# Minibinder design against HisF

This site on HisF, a subunit of bacterial imidazole glycerol phosphate synthase, posed a mixed chemical problem. Hydrophobic side chains and a strand's backbone hydrogen-bonding groups lay among lysine, arginine and glutamate, so a binder had to cover nonpolar surface while accommodating charges of both signs.

Target sequence: MLRPRIIPCLLLHDGGLVKTRRFGEPRYVGDPINAVKIFNEKQVDELCFLDIDATSKGQEPDFDLLRKIAVESRMPLCYGGGIRTAEQAERIIKLGVEKISVSAAALERPELISEIAAAIGRQSVSVVLDVKANRFPFKGYTVLTHNGTRKTGADPVAFAAQAQALGAGEIVINSIDRDGMMEGYDIDLARAVRAATDIPMTVVGGAGKVEDMQALLDAIGTAGAAAGSLFVFKGKYRAVLINYSRPQANG

Starting binder: SIVEQLKEYGAVPDIPDDELEELLDKMKNYDYLLLFKDDKVYVIIFKKDGKYYVRFPDGTEVELN

Co-folded model of the target and the binder:
Amino acid sequence: MLRPRIIPCLLLHDGGLVKTRRFGEPRYVGDPINAVKIFNEKQVDELCFLDIDATSKGQEPDFDLLRKIAVESRMPLCYGGGIRTAEQAERIIKLGVEKISVSAAALERPELISEIAAAIGRQSVSVVLDVKANRFPFKGYTVLTHNGTRKTGADPVAFAAQAQALGAGEIVINSIDRDGMMEGYDIDLARAVRAATDIPMTVVGGAGKVEDMQALLDAIGTAGAAAGSLFVFKGKYRAVLINYSRPQANG
Amino acid sequence: SIVEQLKEYGAVPDIPDDELEELLDKMKNYDYLLLFKDDKVYVIIFKKDGKYYVRFPDGTEVELN
């Protein structure tokens, strides 16, 4: 029986981990290797790293850092940031990373999804859509790239369906509006994407308590519920609490 | 107290005692509290088997009462 995946989502910036609010205001929260060691002890379902610099600055993945993370991790890893070719994806998988995520490069050239899937298998290909709600009174959503700075004009529901048809094994939706706000997930967006696809799905952005994860799972069924601030908590003082909890014991 | 022992080791962060105690009280087994000084992690408090430990930069771990 497949279970919900509860996924710490960790952002890489200048080789360190940061937290953001609405994709801005990065605040340092620790070293990625230390975070991996800590999460190793918590029986985490999956650990996701997103390099917010690599995409926005047109840089390749930091393969040396990824190798160190992969060697240390005893959890399934997902990595996104700076992947523009199937060869790069293969290099990351060979390091011991289970799954890769593409965003900007896939939106620029959707055929990249199929090329990567042919090289590493569809189960290892995730497409991340960073999504912002259109301003009232306009309906709908717009996909952005480059750490939320570039509009693509793409509809996330339509592109999720296209990504599936091109060979993606998972869709990740990441709400820019809810990032770091700890006010709950965008359930309406999650439902819309769920209805348009039948591959695994993960939702990021907005979780502030375990009940928010349960609400997402109640709305869309078995999925990945990812969180940053919930599991790597930083208030106004110079202390960071790293924790991990599931919405249901043995559920 | 845990906060008093941290002070004896010189491991007091720039955080009020009551806020630090609140964070410590929230910790479950295998939770970690990273304490920063000069924008670097300088000690890590963690919980195992209901007991608190502090890890120093040199890797030394000491059980707290």

All structures and binding outcomes here were predicted by computer, not measured.

At the start, the binder's first strand paired with the target backbone, joining binder Y32, L34 and F36 to target I242, V240 and R238, respectively. Binder loop residues I15, P16 and E19 rested against target Y237. Each mutant was made from the running best, initially this design, and compared with it.

Mutant 1. With L23F and Y32P, predicted binding was far weaker. Binder Y32 had contacted target I38 and hydrogen-bonded to E41 and the I242 backbone, while L23, in the binder's second helix, only grazed target F233 and A239. The mutant could not be placed reliably. Proline lacks a backbone NH and may have disrupted strand pairing, though neither swap was tested alone.

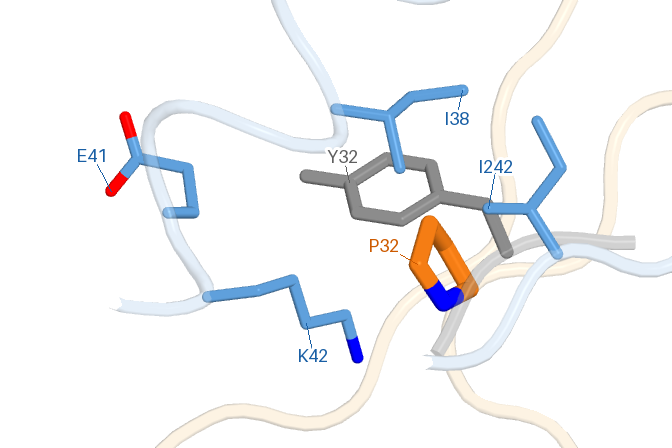
Binder Y32P beside target I38, E41, K42 and I242, with the old side chain gray, the new one orange and target residues blue. Dashes in these pictures mark polar contacts in a single prediction; the text follows the consensus of the predictions, so the two can differ.

Mutant 2. F36Y with K48I was expected to hurt binding badly. Binder F36 had lain against target Y28, R238 and V240, whereas second-strand K48 had no lasting contact. No dependable complex emerged. The added hydroxyl may have fitted that patch poorly, or K48I may have disturbed the binder's fold.

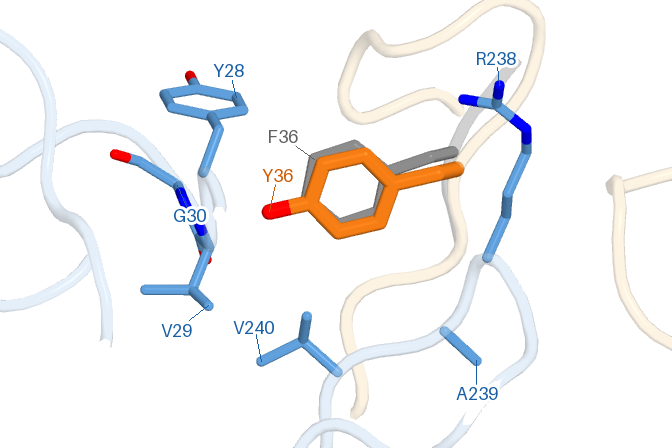
Binder F36Y, overlaid on the earlier pose, near target Y28, R238 and V240.

Mutant 3. L23Q and F36V made predicted binding much weaker. Valine offered less surface than phenylalanine for covering target Y28 and V240, and glutamine put a polar group near target F233 and A239. Either could have mattered, but there was no trustworthy pose to show it.

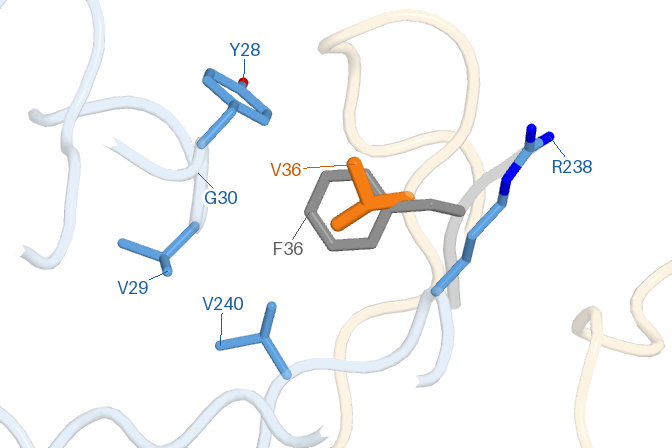
Binder F36V near target Y28, R238 and V240.

Mutant 4. Predicted binding fell sharply with D39V and V54A. Valine removed the charge that had paired binder loop residue D39 with target R238, and the mutant's placement was uncertain. The salt bridge was not necessarily the cause: third-strand V54 had no regular target contact, but shrinking it could have loosened the binder itself.

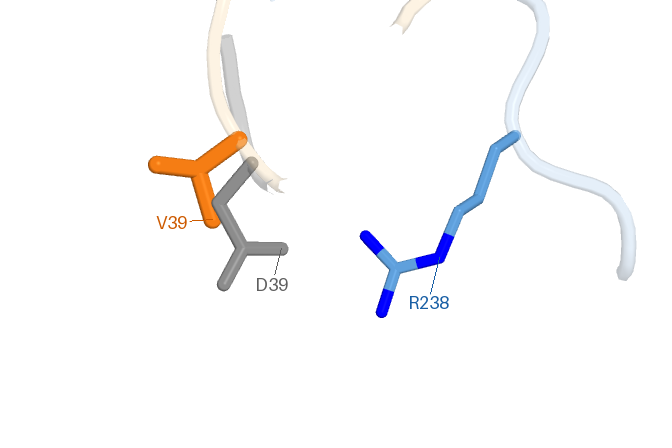
Binder D39V, overlaid on the earlier pose, beside target R238.

Mutant 5. Y32M and L33I were expected to hurt binding greatly. Methionine lacked the ring and hydroxyl that binder Y32 had presented to target I38 and E41. Isoleucine reshaped the neighbouring side chain, which had touched target L241. Without a reliable new arrangement, a poorer strand fit remained only an inference.

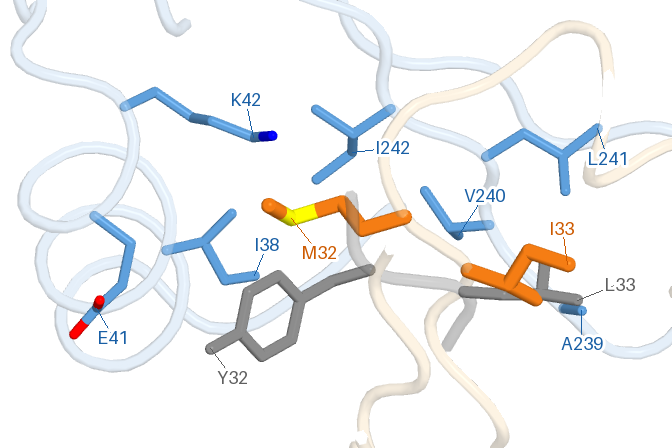
Binder Y32M and L33I among target I38, E41, L241 and I242.

Mutant 6. L23H with D39E gave far weaker predicted binding. Glutamate kept the charge that had faced target R238 but lengthened its reach, and histidine replaced a nonpolar helix residue at the interface edge. No convincing pose resulted, so conserving the charge was not enough in this pairing.

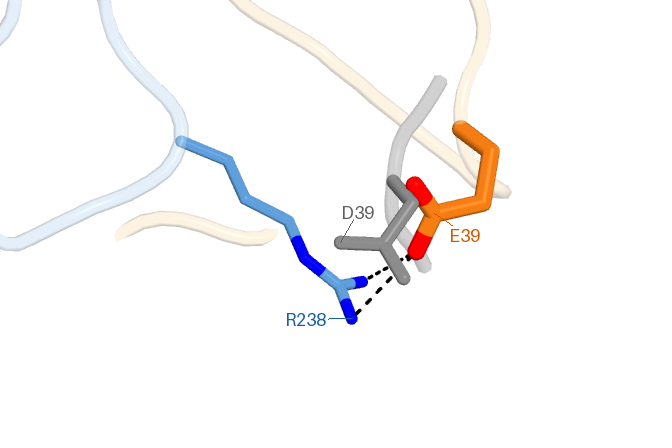
Binder D39E beside target R238.

Mutant 7. L23I and L33R weakened predicted binding severely. Binder L33 had made a hydrophobic contact with target L241, where arginine's charge would probably be costly to bury. Isoleucine also tends to suit helices less well than leucine. The new contacts could not be determined.

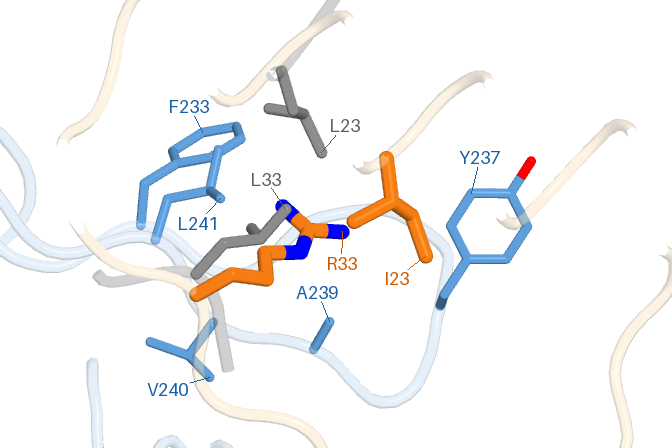
Binder L33R and L23I near target F233, A239 and L241.

Mutant 8. E19Q and K28M left predicted binding essentially unchanged. Binder Q19 leaned on target Y237 as glutamate had, suggesting that this contact needed no charge. In the second helix, M28 lost lysine's glancing touch on target S245, while L23 settled against target A239. Neither swap was kept.

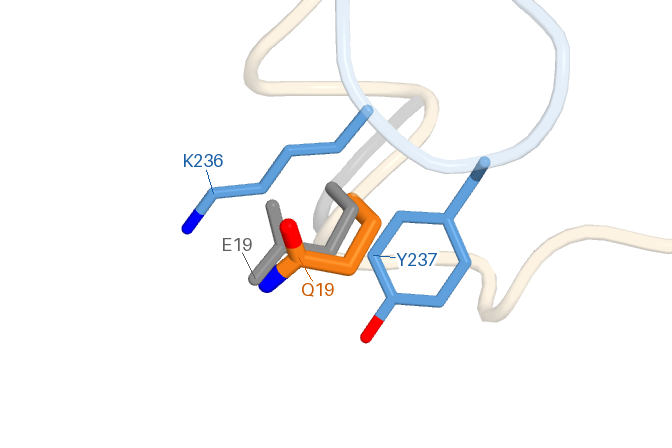
Binder E19Q near target K236 and Y237, with the old binder overlaid on the new pose.

Mutant 9. P16D with L33H was expected to hurt binding substantially. Both swaps made nonpolar contacts more polar: binder P16 had met target Y237, and binder L33 had met target L241. Losing proline may also have loosened the loop, although no credible complex was available to distinguish these explanations.

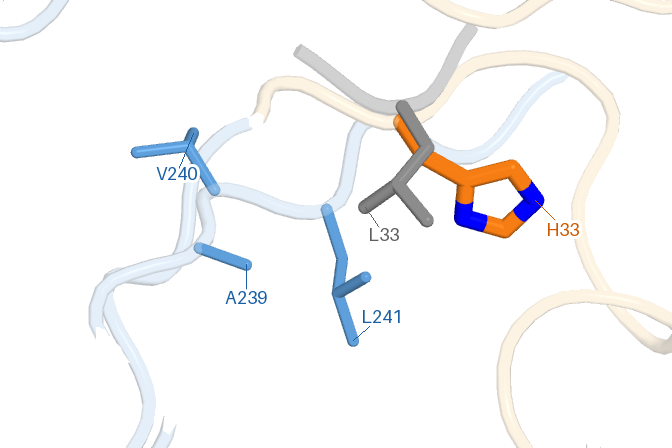
Binder L33H beside target A239, V240 and L241.

Mutant 10. For I15L with L33Q, predicted binding was much weaker. Leucine kept the binder loop hydrophobic where it had touched target Y237, whereas glutamine brought an amide to the position facing target L241. That made L33Q the likelier cause on chemical grounds, but the binding geometry was unresolved.

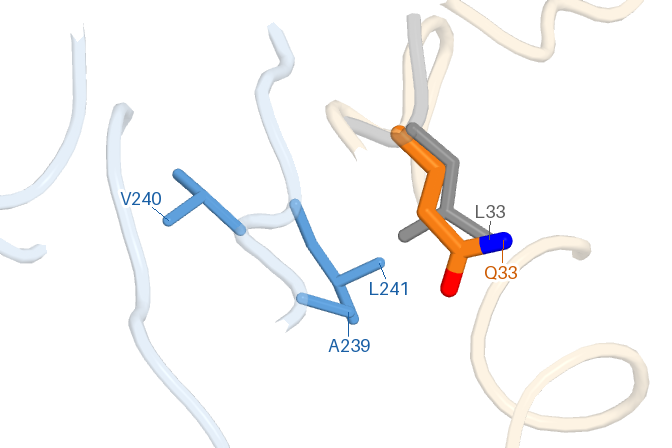
Binder L33Q beside target A239, V240 and L241.

Mutant 11. L23F and M27Y produced a large drop in predicted binding. These binder helix positions had only brushed the target, at F233 and A239 for the first and L241 for the second, so the old contacts explained little. The mutant had no clear placement; perhaps the rings crowded the binder's own packing.

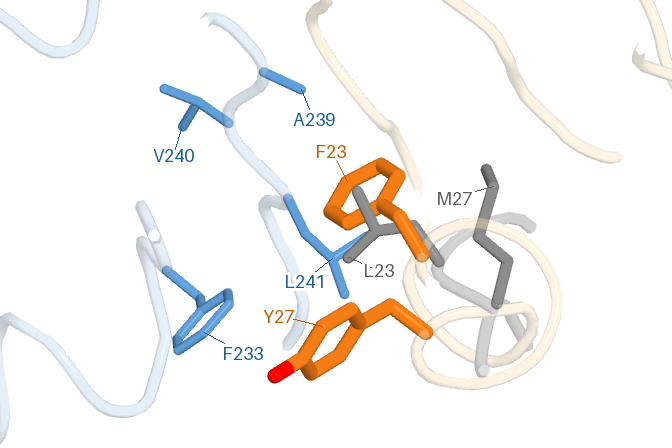
Binder L23F and M27Y, overlaid on the earlier pose, near target F233, A239 and L241.

Mutant 12. With E19D and F36I, predicted binding was stronger. Binder D19 stayed against target Y237 and added a hydrogen bond to it. Binder I36 preserved phenylalanine's contacts with target Y28, R238 and V240, including the backbone bond, so a ring was unnecessary there. Binder L23 and L33 also gained contact with target A239. Both swaps entered the running best, with neither credited alone.

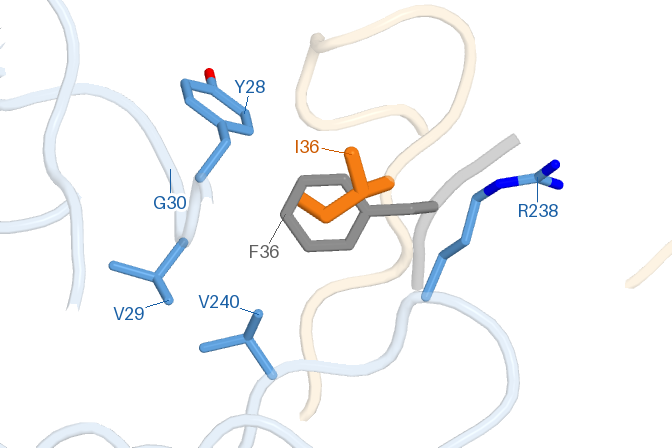
Binder F36I near target Y28, R238 and V240.

Mutant 13. L23F with Y32F was expected to hurt binding heavily. In the running best, binder L23 touched target A239, and binder Y32 lay against target I38 and I242. The mutant gave no reliable pose. Every mutant carrying L23F had fared similarly, suggesting excess bulk, but losing the tyrosine hydroxyl could also have contributed.

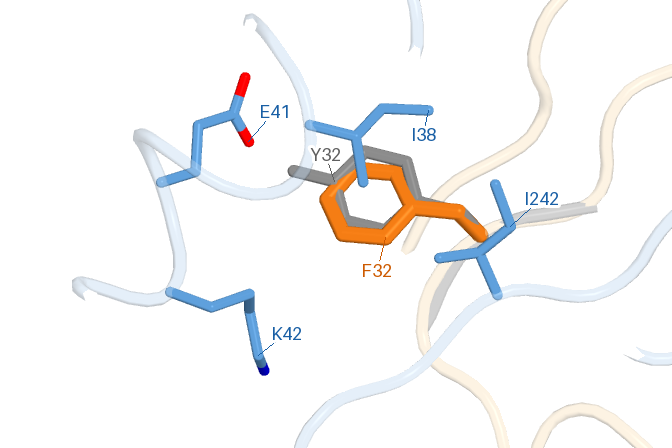
Binder Y32F beside target I38, E41, K42 and I242.

Mutant 14. D39N and V41N were expected to help binding, and both joined the running best. Binder D39 had by then made a backbone hydrogen bond with target Y28, and second-strand V41 had skimmed the target around G30. Neither asparagine held a steady contact. Binder Y42 gained packing and a hydrogen bond with target N34, and binder Y32 reached target K42, while binder L33 and I36 lost some packing. The benefit may therefore have been indirect.

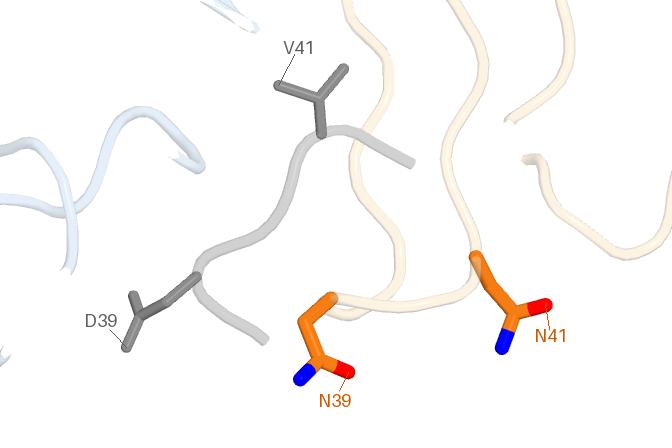
Binder V41N and D39N, with the old binder overlaid on the new pose and no target residue close enough to draw.

Mutant 15. I15Y and N41V made predicted binding far stronger. Binder position 15 switched from target Y237 to R238, where tyrosine both packed and hydrogen-bonded, as suits a polar aromatic beside arginine. The restored binder V41 met target G30. Binder D18 engaged target Y237 and R238, while binder P16 lost its Y237 contact and D19 lost its bonds to target K236 and Y237. This loop rearrangement plausibly contributed, though neither swap was isolated. Both were carried forward.

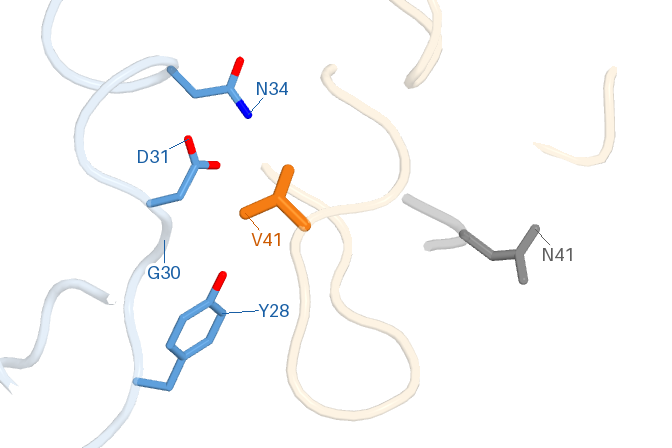
Binder N41V near target Y28, G30, D31 and N34, with the old binder overlaid on the new pose.

Mutant 16. E22R and D31I made predicted binding far weaker. Binder helix residue E22 had formed a salt bridge with target K236 and a hydrogen bond with Y237; arginine scarcely reached Y237. On the first strand, I31 kept the backbone bond to target I242 and touched K42 and N243, but lost aspartate's salt bridge to K42. Binder D18 also lost contacts, despite gains by its loop neighbours. Removing acids beside target lysines probably explained the decline, and neither swap was kept.

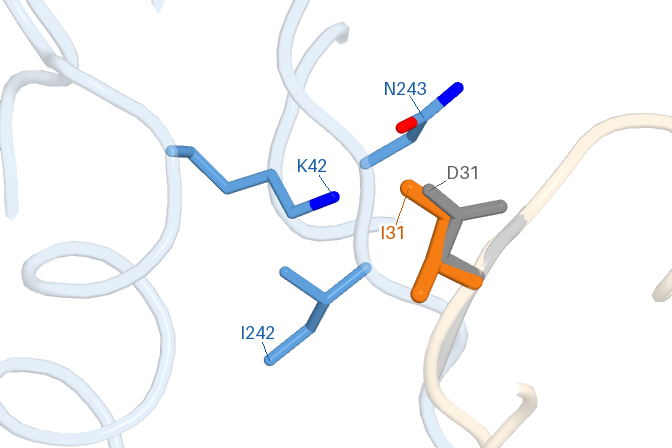
Binder D31I beside target K42, I242 and N243.

The best design overall was mutant 15, carrying I15Y, E19D, F36I and D39N, with far stronger predicted binding than the start and a confidently modelled interface.

Final binder: SIVEQLKEYGAVPDYPDDDLEELLDKMKNYDYLLLIKDNKVYVIIFKKDGKYYVRFPDGTEVELN

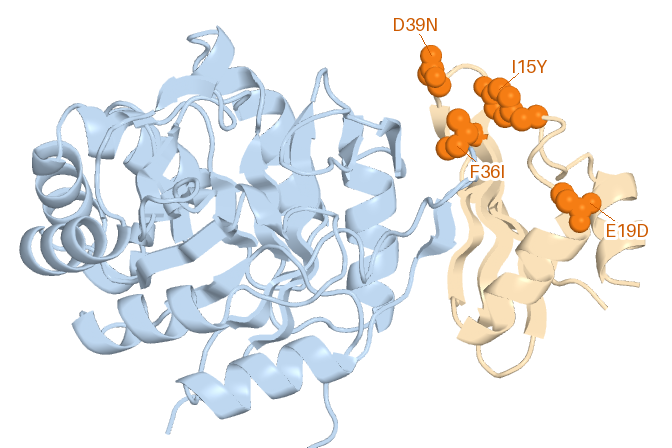
The whole final complex, with the target pale blue, the binder pale orange and side chains that differ from the start as orange spheres.

The predictions favored a binder strand paired with the backbone of target V240 and I242. Along it, binder Y32 supplied a ring for target I38 and a hydrogen bond to E41, binder L33 and L34 covered target V240 to I242, and binder I36 offered hydrophobic bulk to target Y28 and V240. Around the strand, they favored acids at binder 22 and 31 facing target K236 and K42, tyrosine at 15 and aspartate at 18 engaging target R238, and valine at 41 against target G30. They argued against removing the acids at 22 and 31 together, putting proline in the paired strand, using tyrosine or valine at 36, or replacing binder L23, Y32 or L33, although each warning rested on swaps made in pairs.